A binder for this site on a bacterial YdhG-like domain-containing protein has to satisfy mixed chemistry. The target's strands present tyrosines and aliphatic side chains, while the surrounding loops carry charges of both signs and backbone groups that are costly to bury without a partner.

Target sequence: MATAKQPVTAPTVISVDDFLAGNPDERRRADAGRLRAIMGELTGEPAVMWGPSIVGFGSYHYTYESGRSGDAPLVGFSPRKQNLVLYLTGGGLEERDDALLARLGPHRAGQGCIYLRRLDDVDESVLRQLIERTVQVHRGVDGGSGR

Starting minibinder, 69 residues: MTEEELKAGIEEIARRKDPDFIRKVKELAERFARENGMSPKDAREAKIMSQFYYSAVLARLEELEEAAQ

This is the structural model for those sequences.
Amino acid sequence: MATAKQPVTAPTVISVDDFLAGNPDERRRADAGRLRAIMGELTGEPAVMWGPSIVGFGSYHYTYESGRSGDAPLVGFSPRKQNLVLYLTGGGLEERDDALLARLGPHRAGQGCIYLRRLDDVDESVLRQLIERTVQVHRGVDGGSGR
Amino acid sequence: MTEEELKAGIEEIARRKDPDFIRKVKELAERFARENGMSPKDAREAKIMSQFYYSAVLARLEELEEAAQ
Repeated sequence: MATAKQPVTAPTVISVDDFLAGNPDERRRADAGRLRAIMGELTGEPAVMWGPSIVGFGSYHYTYESGRSGDAPLVGFSPRKQNLVLYLTGGGLEERDDALLARLGPHRAGQGCIYLRRLDDVDESVLRQLIERTVQVHRGVDGGSGR
Repeated sequence: MTEEELKAGIEEIARRKDPDFIRKVKELAERFARENGMSPKDAREAKIMSQFYYSAVLARLEELEEAAQ
């Protein structure tokens, strides 16, 4: 049996504080701390580890017609050796004419995520709007009360 | 196509580090949704979750690579 039988798609009890403090790069720790504050503010959710390296905020639940279901964070990030990964899945990053993303500043696009070298390289107001857009998409679909 | 086959296909795209991964993950999710007769809402959810699953697989592979240093 391989150890990586399943990628982690559920929250864990791993300490976010310990994970972030364990990064040897002081600049990466500072950027991660600032991102944690931003995403916490915009979601109103605590930071939670999704697997060993993804810091996620909130969750949404999905169910297919087959009855299978699962959870994903509303937004998240992962500090890596060479970049900071922001997980904004479902937030429209894949649209070829995304005007908001075009105003962000230097980045590399991935599958539902963006890669930044440093947080100071981008426009924070645009970054906040991208995060908010992603949260609203998930909460508007799953957000519930309606009243 | 089953959900397990979808996940296995996404894992393979990630393992290959395929430079065309955005298109291939999208096409795989679209095929999954079509073959299962999914509503437009469920098809959209399947695409979004396929994107997240790809990202989680890629993050896991990177964790393993970094740990092997």

All structures and binding outcomes here are computed predictions rather than measurements. Helix 3 of the starting binder makes most of the contacts, with help from helices 1 and 2 and a loop. Each variant is built on the best design so far, the current lead, and compared with it.

## Variant 1: V57R

V57R leaves the modelled interface about the same. The binder's Val57, on helix 3, rests against target Pro7, whereas arginine finds no lasting partner. That small hydrophobic contact appears dispensable, and the starting design remains the current lead.

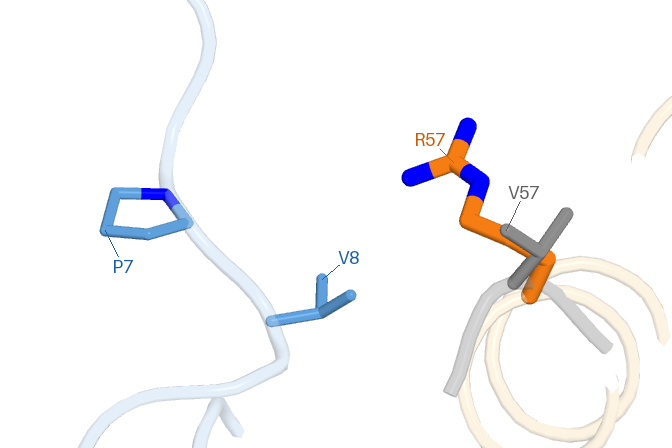
V57R beside target Pro7 and Val8, with the old side chain gray, the new one orange and target residues blue. Here and below, any dashes link polar atoms that lie close in one sampled model; the discussion ignores those that don't recur across predictions.

## Variant 2: R44P

With R44P the modelled interface deteriorates, so arginine stays. Arg44, on binder helix 3, only grazes target Gly90, yet the proline variant cannot be placed reliably. Proline lacks an amide hydrogen and restricts the backbone, so it probably disturbs the main binding helix.

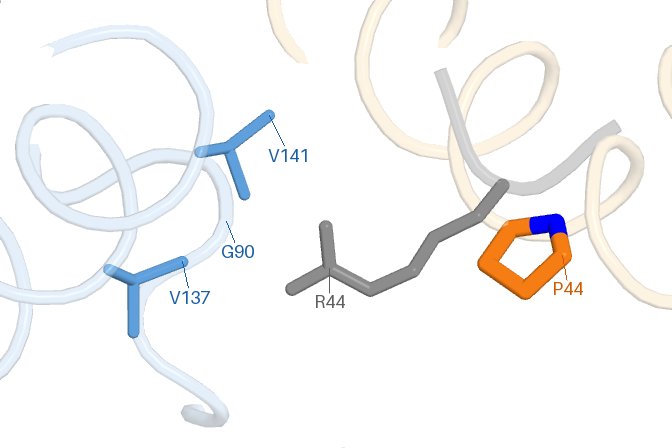
R44P laid onto the earlier design's pose, near target Gly90, Val137 and Val141.

## Variant 3: M49N

M49N makes no appreciable difference and is not kept. On binder helix 3, Met49 lies against target Tyr60, Tyr62 and Ala72; the shorter, polar asparagine retains only Tyr62. Elsewhere, binder Phe32 gains packing with target Tyr64, and binder Asp42 no longer sits near the like-charged target Glu65, which may offset the loss.

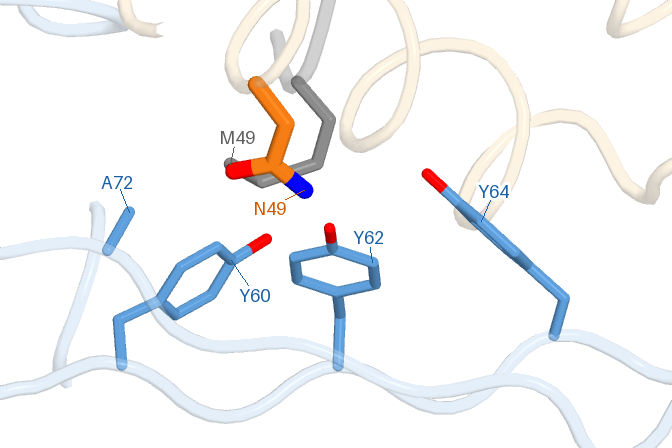
M49N among target Tyr60, Tyr62, Tyr64 and Ala72.

## Variant 4: A59G

The modelled interface improves with A59G, which becomes the current lead. Ala59, on binder helix 3, touches target Ile54 and hydrogen-bonds through its backbone to Arg80; glycine merely brushes target Ser53 and Arg80.

The pose shifts, bringing binder Ile48, Met49 and Tyr53 against target Glu94, Thr89 and Val8, respectively, while binder Glu62 loses its salt bridge to target Arg80. Removing the methyl group may let the whole helix settle better.

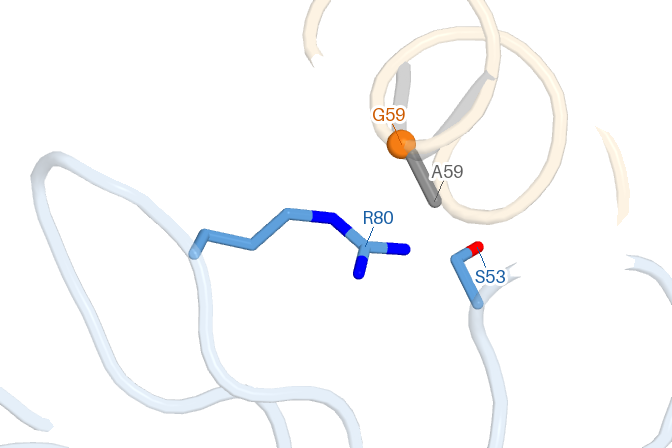
A59G near target Ser53 and Arg80, with the old binder laid onto the new pose.

## Variant 5: K26R

K26R is essentially neutral, and lysine is retained. At this position on binder helix 2, both side chains lean on target Gln111, as suits an exchange between two long, positively charged residues.

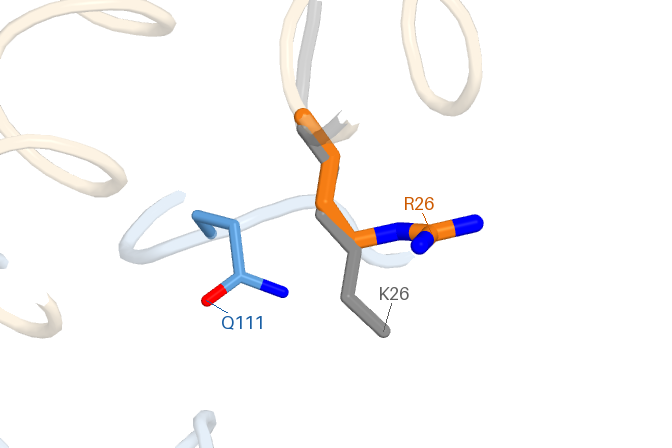
K26R next to target Gln111.

## Variant 6: A46Y

A46Y makes the modelled interface deteriorate sharply and is dropped. Ala46, on binder helix 3, sits just within reach of target Tyr64, and with tyrosine there the binder has no dependable pose. The likely difficulty is fitting an aromatic ring where a methyl group sat.

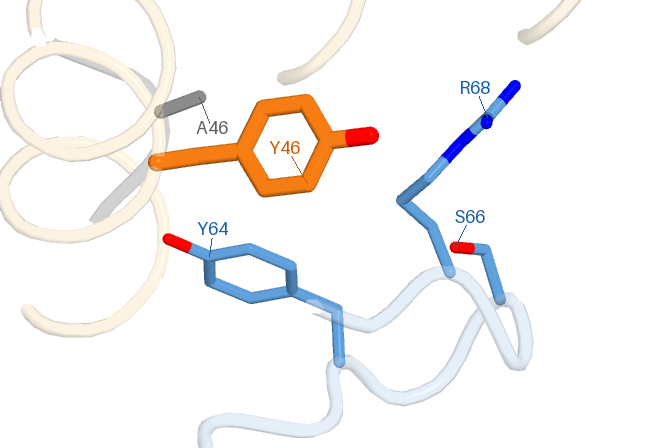
A46Y with target Tyr64, Ser66 and Arg68.

## Variant 7: M38F

The modelled interface deteriorates with M38F, so methionine stays. From this binder loop, either residue meets target Tyr64. Binder Glu62 gains contact with target Lys81, while binder Ile48 loses target Glu94. Flexible methionine may fit better than a rigid ring, but the contacts give no clear explanation.

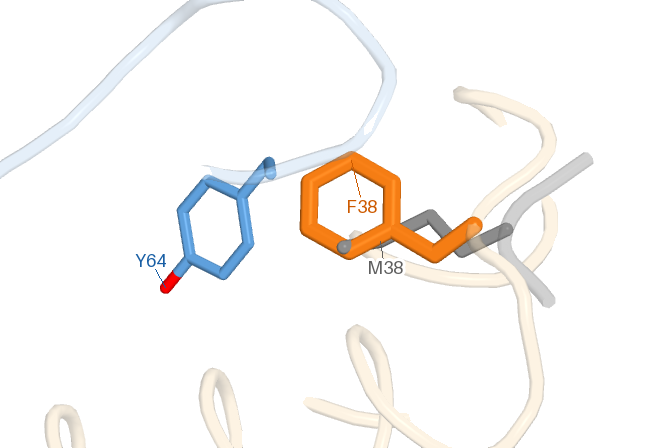
M38F beside target Tyr64.

## Variant 8: K26S

K26S causes a large deterioration and is set aside. Lys26 reaches from binder helix 2 to target Gln111, and the serine variant yields no convincing placement. Since arginine is tolerated here, length, positive charge or both seem to matter.

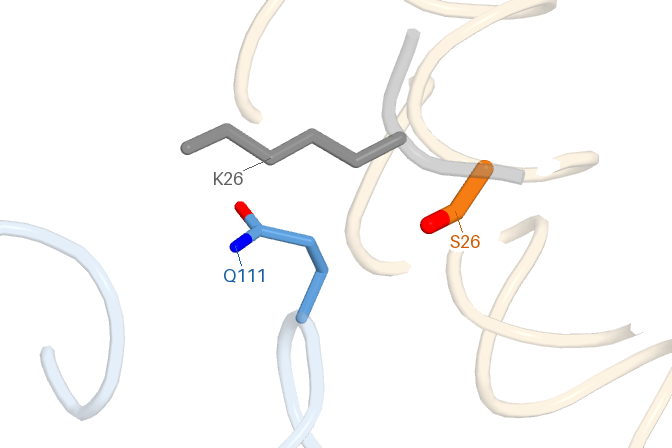
K26S laid onto the earlier design's pose, with target Gln111.

## Variant 9: L58A

L58A improves the modelled interface and joins A59G in the current lead. Leu58, on binder helix 3, has no persistent target contact, while alanine lightly touches target Arg80. A turn away, binder Glu62 now nestles against target Arg80 and Lys81 and hydrogen-bonds to the Lys81 backbone. Trimming the leucine plausibly lets the helix approach this loop.

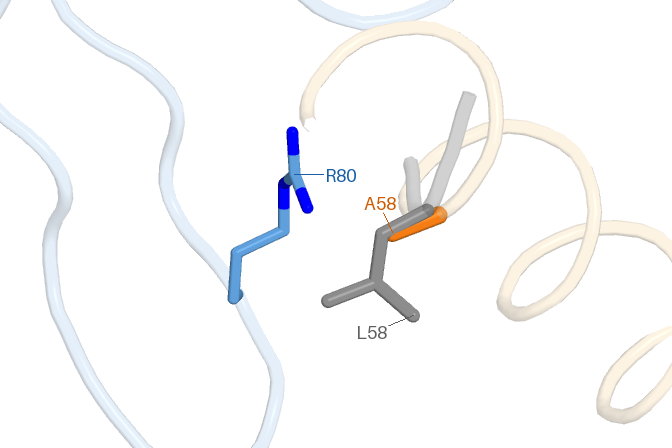
L58A near target Arg80.

## Variant 10: A43E

With A43E the modelled interface deteriorates severely, and alanine stays. Neither residue steadily contacts the target from this position on binder helix 3, but the pose shifts. Binder Phe21 and Ile22 lose target Tyr115, and Ile22 also loses target Arg108. New helix 3 contacts with target Thr89 and Gln111 apparently fail to compensate. Why the added carboxylate moves the binder is unclear.

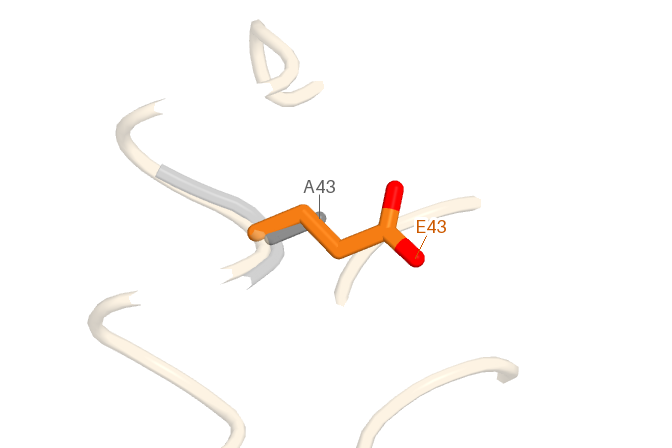
A43E with the old binder laid onto the new pose and no target residue close enough to draw.

## Variant 11: E45M

The modelled interface improves with E45M, and the change is carried forward. Glu45, on binder helix 3, hydrogen-bonds to target Tyr60 and lies against Tyr62 and Tyr64. Methionine keeps only Tyr64, but binder Met49 gains packing with target Tyr60. This aromatic patch may prefer a nonpolar neighbour, since one hydrogen bond need not repay the cost of stripping water from a carboxylate.

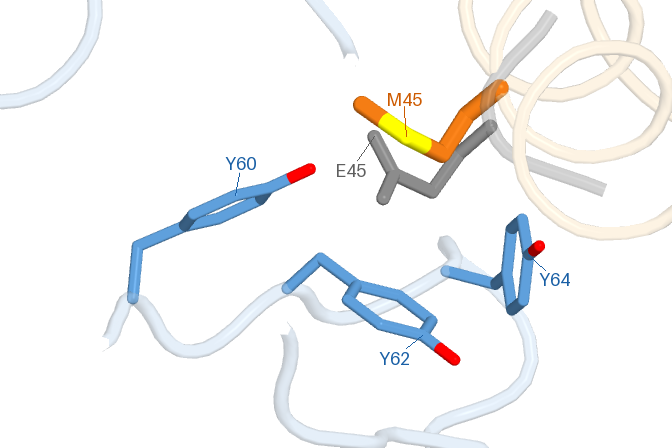
E45M with target Tyr60, Tyr62 and Tyr64.

## Variant 12: Q51E

Q51E improves the modelled interface and enters the current lead. Gln51, on binder helix 3, simply rests on target Gln111. Glutamate fits against target Gly110 and Cys113, hydrogen-bonding to Tyr115 and to the backbone of Gln111 and Cys113. Farther along, binder Glu66 gains contact with target Lys81. A carboxylate accepts hydrogen bonds through both oxygens, which probably suits this cluster of backbone amides and a tyrosine hydroxyl.

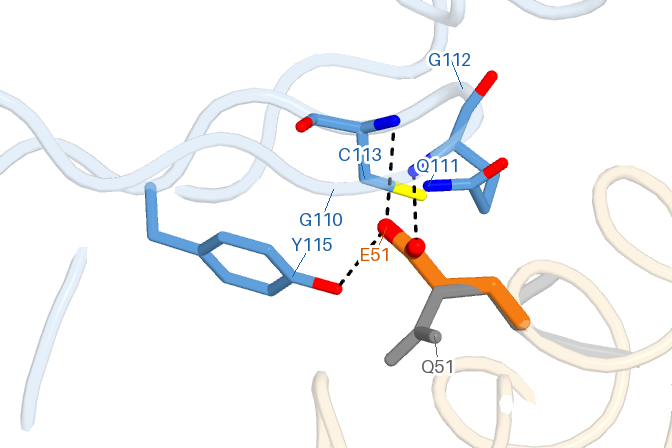
Q51E with target Gly110, Gln111, Gly112, Cys113 and Tyr115.

## Variant 13: E11D

The modelled interface holds steady with E11D, which is not adopted. Glu11, on binder helix 1, skims target Lys5, and the shorter aspartate has no regular partner. There seems to be little here to lose.

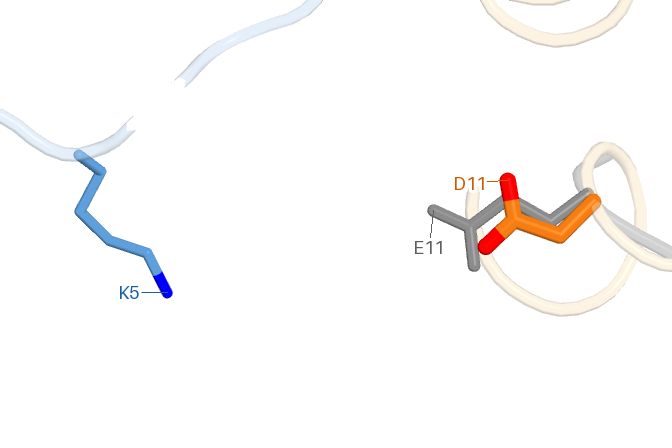
E11D near target Lys5.

## Variant 14: I22E

I22E comes out about level with the current lead, which keeps isoleucine. Ile22, on binder helix 2, lies against target Arg108 and Tyr115; glutamate instead forms a salt bridge with Arg108. Binder Pro19 loses its backbone hydrogen bond to that arginine, while binder Glu51 gains contacts with target Gln111 and Gly112. The gains and losses appear to cancel.

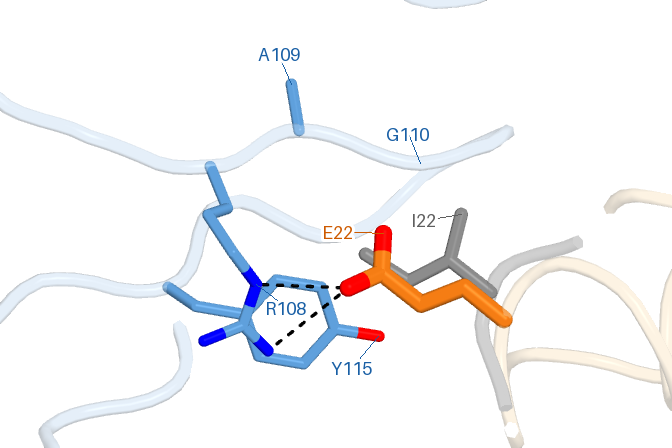
I22E with target Arg108, Ala109, Gly110 and Tyr115.

## Variant 15: S55W

With S55W the modelled interface deteriorates, so serine remains. Ser55, on binder helix 3, touches and hydrogen-bonds to target Tyr87, and its backbone bonds to target Arg80. Tryptophan gives up those bonds, spreads across target Arg80, Val85, Tyr87 and Tyr115, and hydrogen-bonds to Tyr115.

Despite further gains at binder Glu51 and Glu63, binder Pro19 and Ile22 lose target Arg108, and binder Met49 loses target Tyr60. The large ring may buy local contact at the expense of the overall fit.

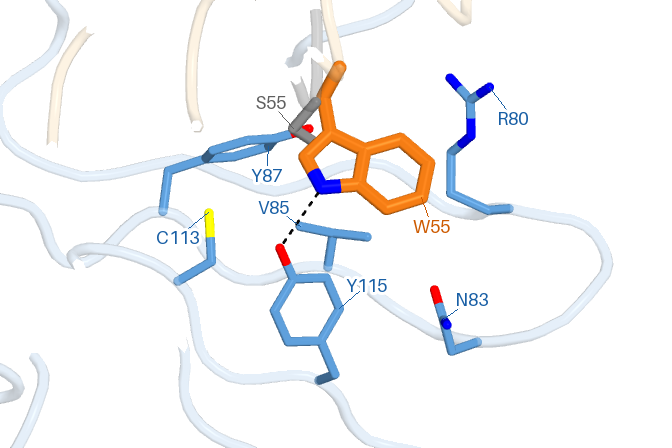
S55W among target Arg80, Val85, Tyr87 and Tyr115.

## Variant 16: S39N

S39N brings a steep deterioration and is discarded. Ser39, in the binder loop before helix 3, scarcely reaches target Glu65, and the variant's placement is uncertain. Serine might support the local backbone shape, but its faint target contact does not explain the result.

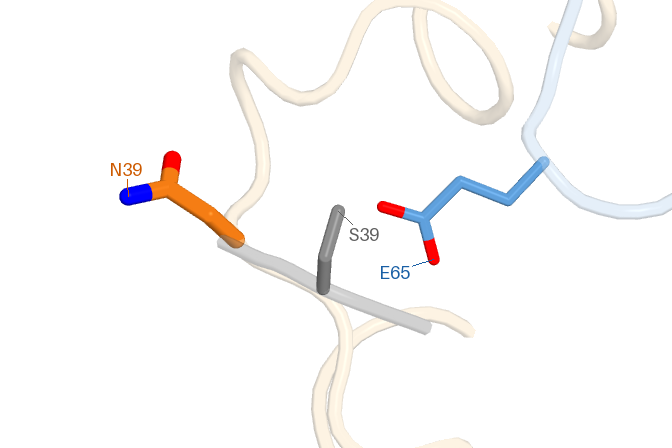
S39N laid onto the earlier design's pose, near target Glu65.

## Variant 17: E51L

The modelled interface deteriorates greatly with E51L, and glutamate stays. Leucine still reaches target Gly110 and Cys113 from binder helix 3, and touches Gln111, but its side chain cannot hydrogen-bond. Binder Glu3 and Lys26 also lose packing with target Arg68 and Gln111, respectively, while binder Arg44 trades target Glu94 for Glu95. Glutamate outperforms both glutamine and leucine, suggesting that its hydrogen bonds matter more than simply filling the space.

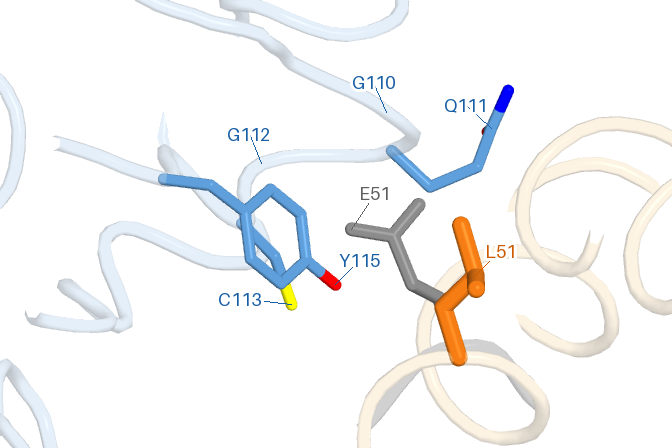
E51L with target Gly110, Gln111, Gly112, Cys113 and Tyr115.

## The resulting design

The best design overall is E45M/Q51E/L58A/A59G. Its modelled interface is far better than that of the start and is predicted with confidence.

Final sequence: MTEEELKAGIEEIARRKDPDFIRKVKELAERFARENGMSPKDARMAKIMSEFYYSAVAGRLEELEEAAQ

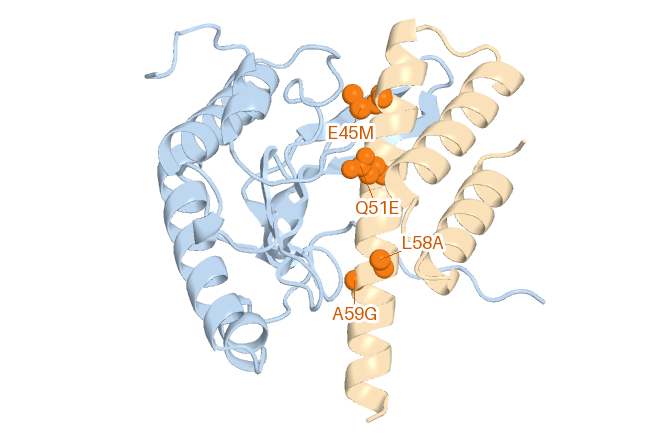
The whole final complex, with the target pale blue, the binder pale orange and the changed side chains of E45M/Q51E/L58A/A59G as orange spheres.

## What this target wants

The predictions favor an interface carried by binder helix 3, with a glutamate at position 51 to hydrogen-bond with the target's Gln111 to Cys113 backbone and Tyr115. Beside target Tyr60, Tyr62 and Tyr64, they prefer methionine to glutamate at binder position 45, although position 49 tolerates asparagine. Binder Phe52, never varied, covers a patch including target Ile54, Pro73 and Tyr87.

Small residues are favored where the helix passes target Arg80 and Tyr87: serine at 55, alanine at 58 and glycine at 59. Beyond them, binder Glu62 and Glu66 form modelled salt bridges with target Arg80 and Lys81. On helix 2, position 26 does best with a long, basic side chain, while position 22 accepts either hydrophobic packing or a salt bridge.

The predictions disfavor bulky aromatics at binder positions 38, 46 and 55, proline at 44 and leucine at 51. They also argue against asparagine at 39 and glutamate at 43, a reminder that a position with little target contact is not necessarily free to change.